The target is an F-box domain-containing protein from Magnoliopsida.

Target sequence: MELDPHMLQNQSDTSLMEEGNWKRCSRKRVSSSSSSSSSSSSSSSCSPINNLDDGCLMHIFSFLPPIPDRFNTALVCHRWNYLACHPRLWLRVDRSVKDLSEPGVFPSIETAVAASRPGDTILIAAGGVHCVSNIQIKKPICLVGAGELPDDTTLTCSRGADSALEFLSTCKLANLTVKAELGCCLLHRKGRLTIDGCILQCETNPLDYLSCPIVSTANSTEVLPLQEKSNGDGVFVSQTRIEGGAKAVLTSGDLSLQRVRVIYARTSLLFWFDVEQM

Starting binder: MIVTFEFGDEVFEFELDDDGEFEFEPEDDDDGARMRLVLRDEEGNVLLLMSMREDDGRIVIDIDSDHTFISAEQLNELMKAMQKAYDRLLDRR

All structures and binding changes described here are computed, not measured.

## Asp62Pro, His67Phe, Leu75Phe and Asn76Tyr

The first mutant combines Asp62Pro, His67Phe, Leu75Phe and Asn76Tyr. The predicted verdict is a much weaker binder than its parent, the starting design.

In the parent, Asp62 forms a salt bridge with the target's Arg261, and Asn76 packs against the target's Phe273, while His67 and Leu75 only graze the surface. Proline removes that charge and fits poorly in a strand. But the mutant has no reliable pose, and no single substitution can be blamed.

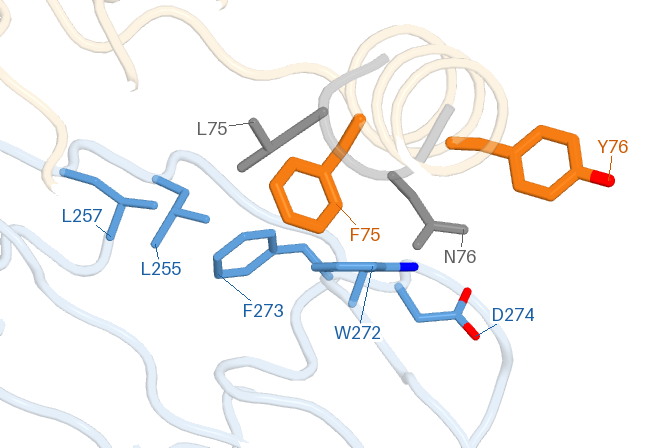
Asn76Tyr and Leu75Phe overlaid on the parent's pose near target Leu255, Leu257 and Phe273, with old side chains gray, new ones orange and target residues blue. Throughout, dashed lines are the polar contacts of just the one model drawn; the text goes by what most predictions agree on, which may be fewer bonds.

## Gly57Asp

With Gly57Asp included, the binder is expected to track the parent closely.

This loop glycine only brushes the target's Arg266. The pose shifts, and aspartate lightly touches Ala265 as well, but it forms no salt bridge with the arginine. The parent stays.

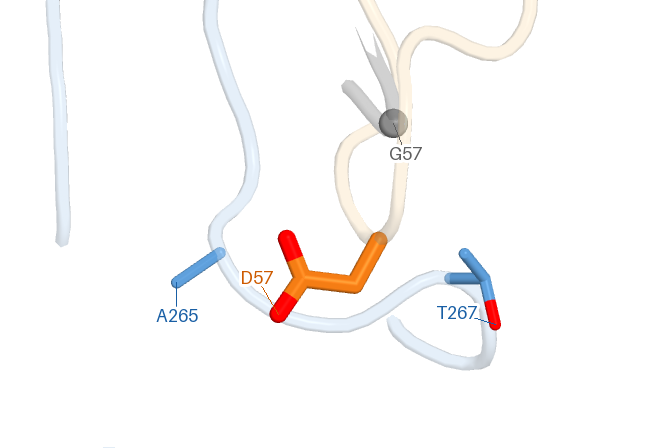
Gly57Asp beside target Ala265 and Thr267.

## Asp62Val, Ile70Tyr, Met79Phe and Gln83Glu

When Asp62Val, Ile70Tyr, Met79Phe and Gln83Glu enter the parent together, predicted binding declines.

Valine cannot keep Asp62's salt bridge. On the binder's helix, Met79 packs against target Trp272 and Phe273, and Gln83 against Leu270 and Trp272, so a rigid ring and a negative charge may sit badly there. Loop residue Ile70 has little contact to lose. With no dependable pose, the causes remain uncertain, and the set is dropped.

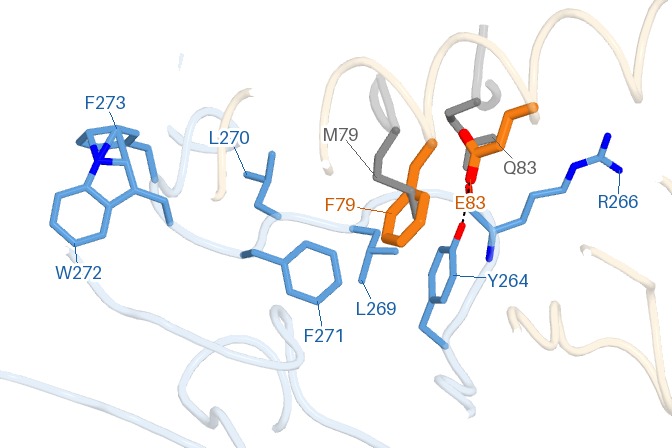
Met79Phe and Gln83Glu with target Leu270, Trp272 and Phe273.

## Ala72Asn

Next comes Ala72Asn, and the computed verdict is an equivalent binder.

Ala72, on the helix, lightly touches the target's Thr251, Phe273 and Val275. In a shifted pose, asparagine packs against Thr251 and hydrogen-bonds to its backbone. The new bond may only repay the cost of taking an amide out of water. Alanine stays.

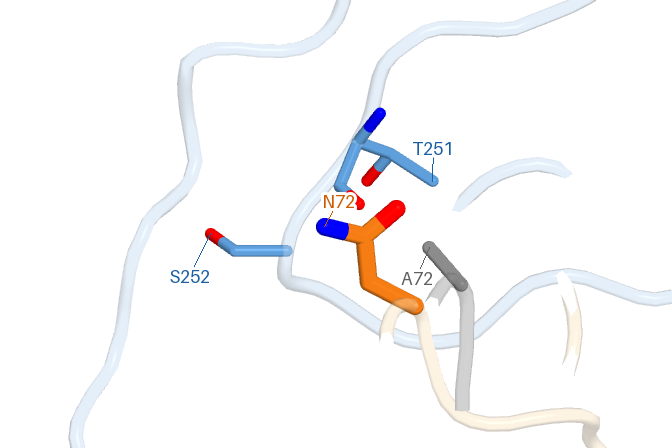
Ala72Asn near target Thr251 and Ser252, with the parent overlaid on the new pose.

## Phe69Gln

As long as it carries Phe69Gln, the binder is predicted to outbind the parent.

The loop phenylalanine packs against the target's Phe236, Asp254 and Ser256, whereas glutamine makes no lasting contact. Lost packing does not explain a gain, though a polar residue may let the loop settle more comfortably. This mutant becomes the parent.

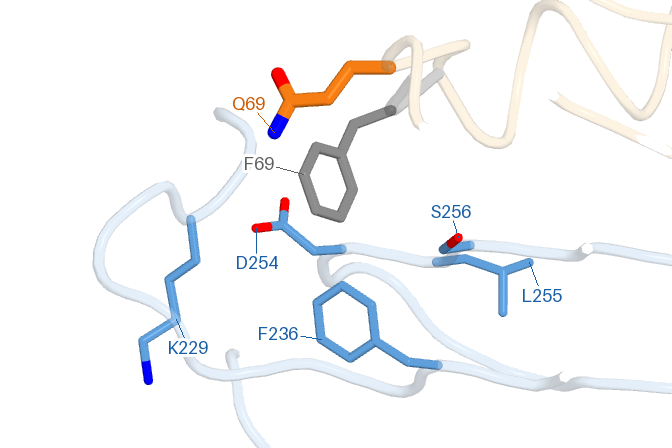
Phe69Gln with target Phe236, Asp254 and Ser256.

## Asn76Ser

When Asn76Ser is introduced, modelled binding weakens.

In the current parent, Asn76 both packs against the target's Phe273 and hydrogen-bonds to its backbone. Serine is polar too, but probably too short to reach, and it holds no stable contact. The binder's Gln83 gains packing on target Leu270, apparently not enough to compensate. Asparagine stays.

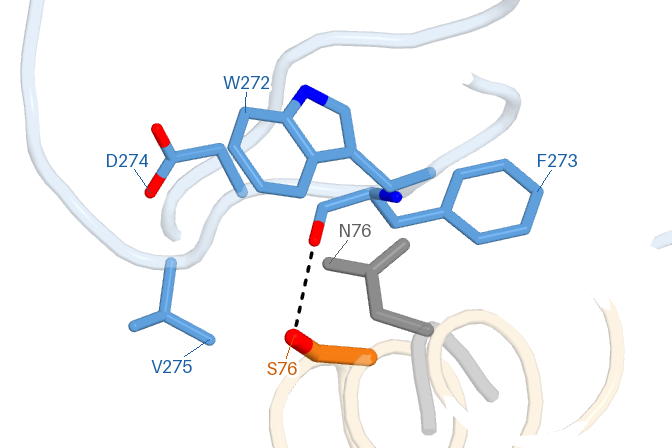
Asn76Ser near target Trp272, Phe273 and Val275.

## Val60Ile

For the Val60Ile mutant, the prediction is a binder on par with the parent.

Val60 lies in the binder strand that pairs with the target, and it packs against the target's Arg261. Isoleucine does the same. Both are branched side chains that suit a strand, and the extra carbon finds no new partner. Valine is kept.

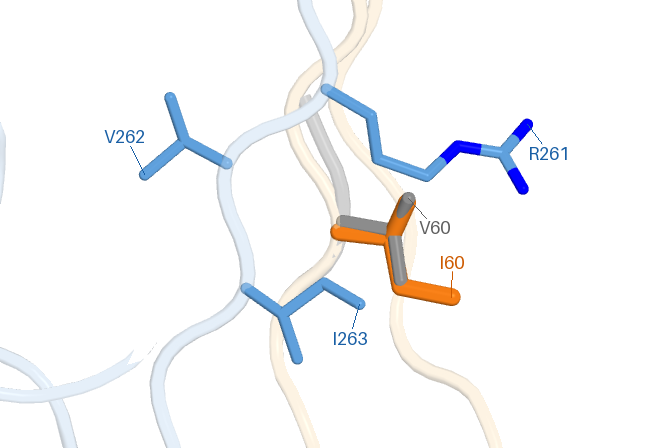
Val60Ile beside target Arg261 and Ile263.

## Asn76Met

With Asn76Met in place, the binder is expected to underperform the parent.

Methionine keeps the packing on target Phe273 and adds Val275, but its side chain cannot replace the hydrogen bond to the backbone. Serine loses that bond too, which suggests that in this pose it matters more than extra hydrophobic contact. The parent is unchanged.

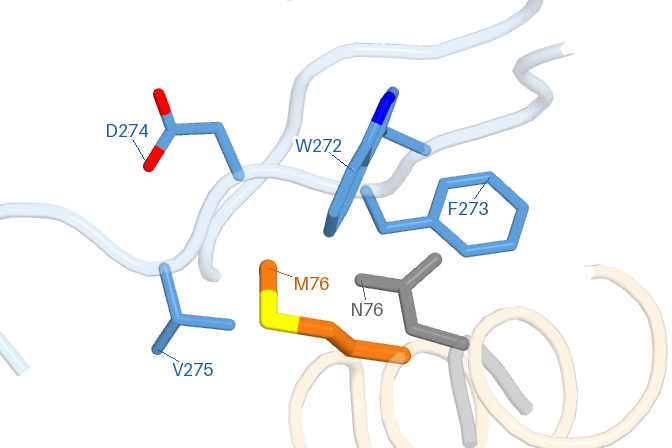
Asn76Met with target Phe273 and Val275.

## Asp62Glu

When Asp62Glu goes into the parent, predicted binding falls.

Both acids form a salt bridge with the target's Arg261, so the contacts do not account for the loss. The longer, more flexible glutamate may pay more to hold the same pairing. Aspartate stays.

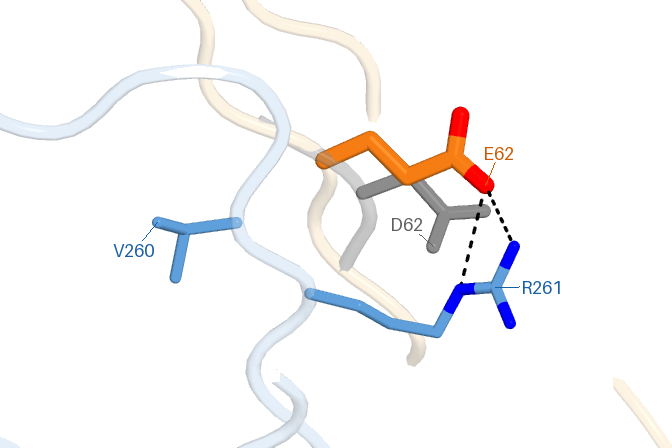
Asp62Glu beside target Val260 and Arg261.

## Asn76Leu

The next mutant is Asn76Leu. Its predicted verdict is a severely impaired binder.

Leucine is close to asparagine in size and shape but has no amide to bond with the backbone of target Phe273. No trustworthy pose emerges, so its contacts are unknown. The result fits the idea that this parent relies on that bond, and the substitution is not kept.

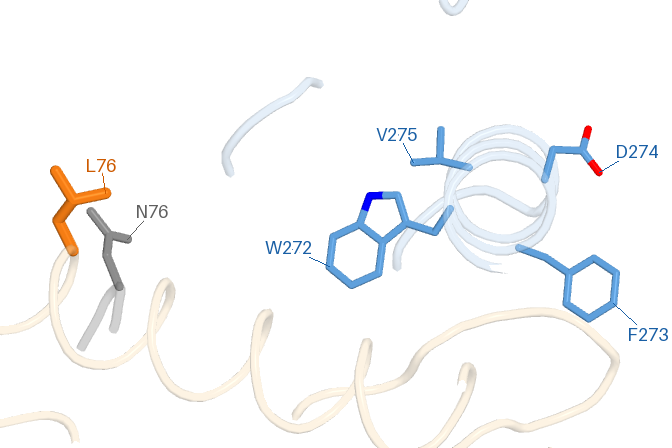
Asn76Leu near target Trp272, Phe273 and Asp274.

## Ile59Asn, Ala72Tyr, Asn76Lys and Gln83Ile

Carrying Ile59Asn, Ala72Tyr, Asn76Lys and Gln83Ile, the binder is predicted to fall far short of the parent.

Ile59 pairs its backbone with the target's Tyr264 and packs against Arg266 and Leu269, a job less suited to polar asparagine. Lysine removes the amide at 76, while Ala72 and Gln83 start with only glancing contacts. The pose is too uncertain to apportion the loss, and the mutant is set aside.

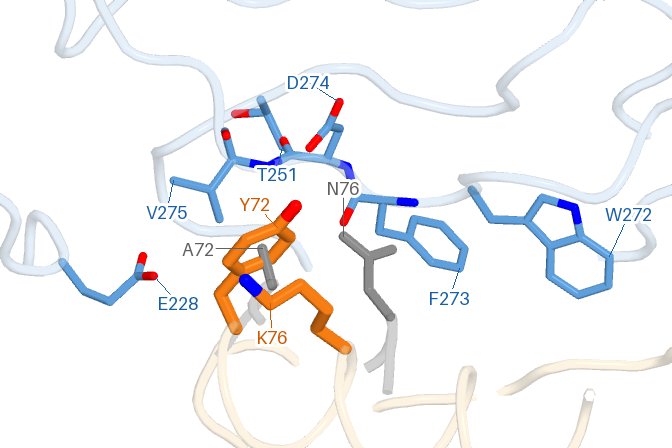
Ala72Tyr and Asn76Lys overlaid on the parent's pose near target Thr251 and Phe273.

## Met52Arg, Val60Glu, Ile63Asp and Asn76Leu

When Met52Arg, Val60Glu, Ile63Asp and Asn76Leu are introduced together, computed binding drops sharply.

Met52 has no persistent target contact, and Val60 rests on Arg261. Ile63 packs against the target's Leu257 and Phe273, an oily setting that should disfavor aspartate. However, Asn76Leu alone already causes a large predicted loss in this parent, and with no credible pose we learn little about the other three. None is kept.

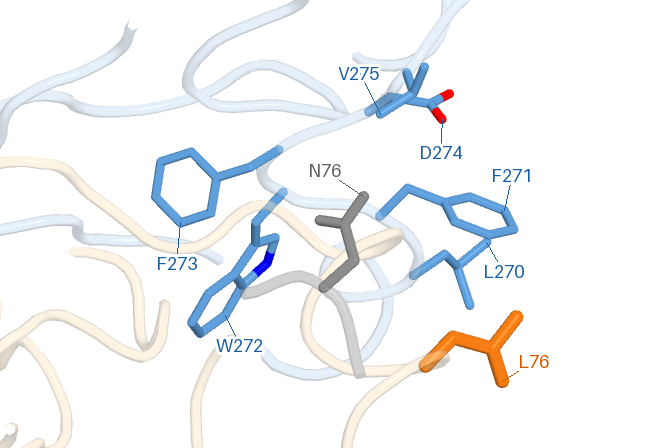
Asn76Leu overlaid on the parent's pose near target Phe271, Trp272 and Phe273.

## Ile59Glu

For Ile59Glu, the modelled verdict is a weaker binder.

Glutamate keeps the backbone hydrogen bond with target Tyr264 but loses isoleucine's packing on Arg266 and Leu269. The pose shifts: the binder's Arg58 gains a salt bridge with Glu243, and Gln83 packs and hydrogen-bonds with Leu270, but Asn76 stops packing on Phe273. Position 59 seems to prefer a hydrophobic side chain, even near an arginine. Isoleucine stays.

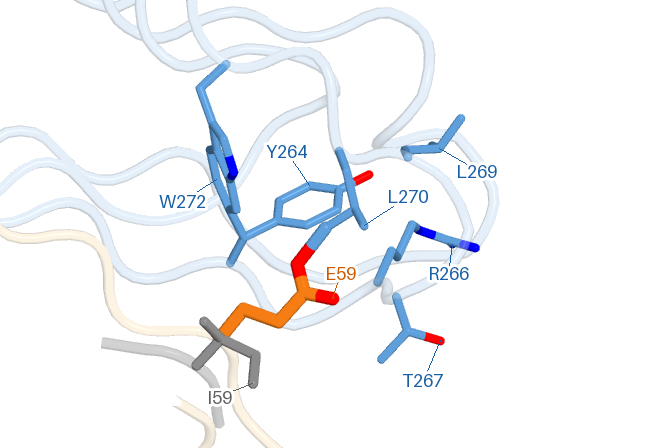
Ile59Glu with target Tyr264, Arg266 and Leu269.

## His67Arg

With His67Arg included, the binder is expected to keep pace with the parent.

The loop histidine only skims the target's Ser256, and arginine finds no consistent partner. Little is lost or gained, so the parent stands.

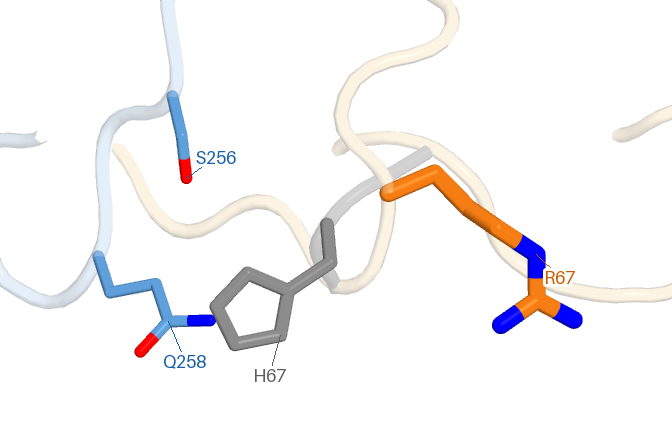
His67Arg near target Ser256 and Gln258.

## Ile61Val

When Ile61Val is introduced, predicted binding improves.

Both residues pair their backbone with the target's Val262, but isoleucine packs against Trp272 and valine against Tyr264. Elsewhere, the binder's Arg58 gains a salt bridge with Glu243, and Asn76 gains packing on Phe271. Trimming one carbon may let the surfaces fit more snugly while keeping a good strand-forming residue. This mutant is the new parent.

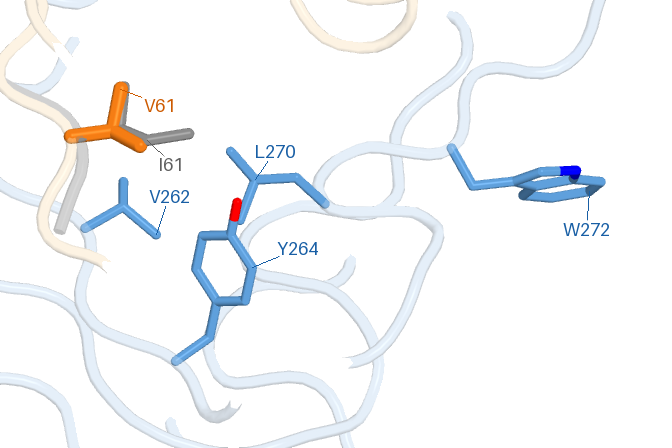
Ile61Val with target Val262, Tyr264 and Trp272.

## His67Pro, Asn76Leu, Lys80Asp and Asp87Val

This mutant combines His67Pro, Asn76Leu, Lys80Asp and Asp87Val. The predicted verdict is an improved binder, and it becomes the parent.

The pose shifts. Leu76 packs against the target's Leu255, leaving behind asparagine's packing on Phe271 and Phe273 and its backbone hydrogen bond, which in this parent goes to Trp272. Farther along the helix, Asp87 has no regular partner, but Val87 packs against Leu269, Leu270 and Phe273. Pro67 rests on Ser256 and Gln258, where histidine meets Phe236 and Ser256. Asp80 replaces an unengaged lysine and sits near the target's Glu276, a potentially repulsive pairing.

The binder also gains a backbone hydrogen bond from Gly57 to Arg266 and packing of Asp64 on Arg259. Ile59 trades Tyr264 for Leu269, and Leu75 leaves Phe273.

Leucine at 76, so costly on its own earlier, now faces a hydrophobic partner, which may be why it is tolerated. Val87 is a plausible contributor, but no substitution can be credited individually.

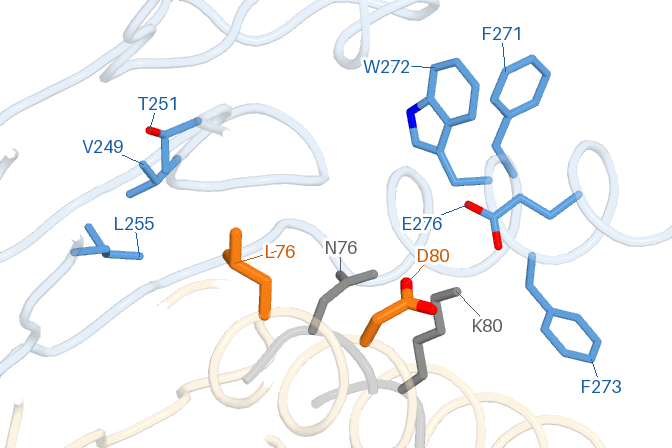
Asn76Leu and Lys80Asp with target Leu255, Phe273 and Glu276.

## Ile63Trp, Pro67Tyr, Gln83Leu and Asp91Asn

With Ile63Trp, Pro67Tyr, Gln83Leu and Asp91Asn, the binder is predicted to trail the parent.

Trp63 keeps isoleucine's backbone bonds and packing on target Leu257. Tyr67 trades Gln258 for Phe236 and Leu255. Leu83 adds packing on Tyr264 but loses glutamine's hydrogen bond to the Ala246 backbone, and Asn91 bonds to Arg266, where aspartate only grazes Leu270 and Phe273.

The binder's Asp80 gains a salt bridge with Lys247, but Leu75 loses Leu257 and Arg88 loses Phe273. The bulkier residues may unseat the helix, though their effects cannot be separated. The parent is retained.

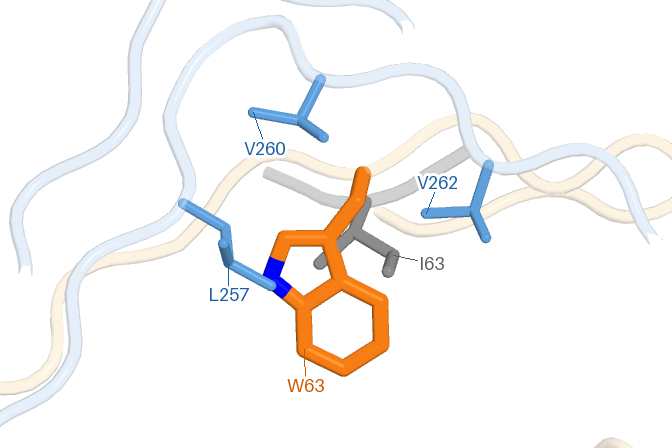
Ile63Trp with target Leu257, Val260 and Val262.

## What the predictions favor

The best design carries Ile61Val, His67Pro, Phe69Gln, Asn76Leu, Lys80Asp and Asp87Val. It has a confidently modelled interface and is predicted to bind far better than the starting design.

Final binder: MIVTFEFGDEVFEFELDDDGEFEFEPEDDDDGARMRLVLRDEEGNVLLLMSMREDDGRIVVDIDSDPTQISAEQLLELMDAMQKAYVRLLDRR

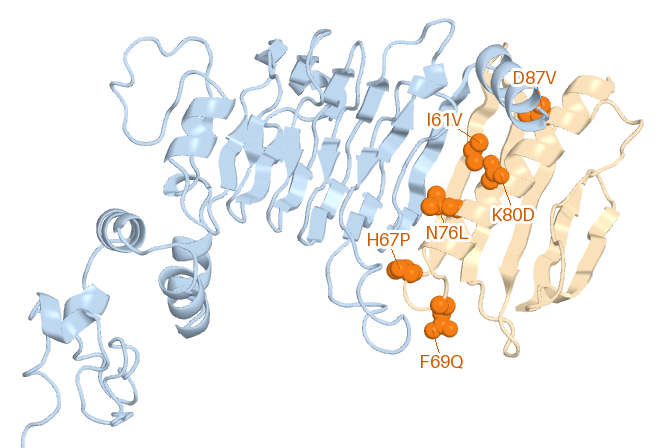
The final complex, with the target pale blue, the binder pale orange and side chains that differ from the start as orange spheres.

The predictions favor a binder strand that pairs with the target's strand from Leu257 to Tyr264, through the backbones of binder residues 59, 61, 63 and 65. Compact, branched hydrophobic side chains suit it: isoleucine at 59 and 63, valine at 61, and either at 60. Aspartate at 62 pairs with target Arg261, and Glu54 with Arg266. In the following loop, glutamine is preferred to phenylalanine at 69.

The binder's helix supplies hydrophobic cover, with Leu75, Leu76 and Met79 over target Leu255 and Leu257, and Val87 against Leu269, Leu270 and Phe273. Gln83 adds a hydrogen bond to the target's backbone. Position 76 depends on the pose: asparagine is favored when it faces the backbone around Phe273, and leucine is accepted when it faces Leu255.

The predictions argue against glutamate at 59 or 62, and against replacing Asn76 alone while it holds its backbone bond. They also caution against adding bulk for its own sake, since extra contacts do not reliably improve computed binding.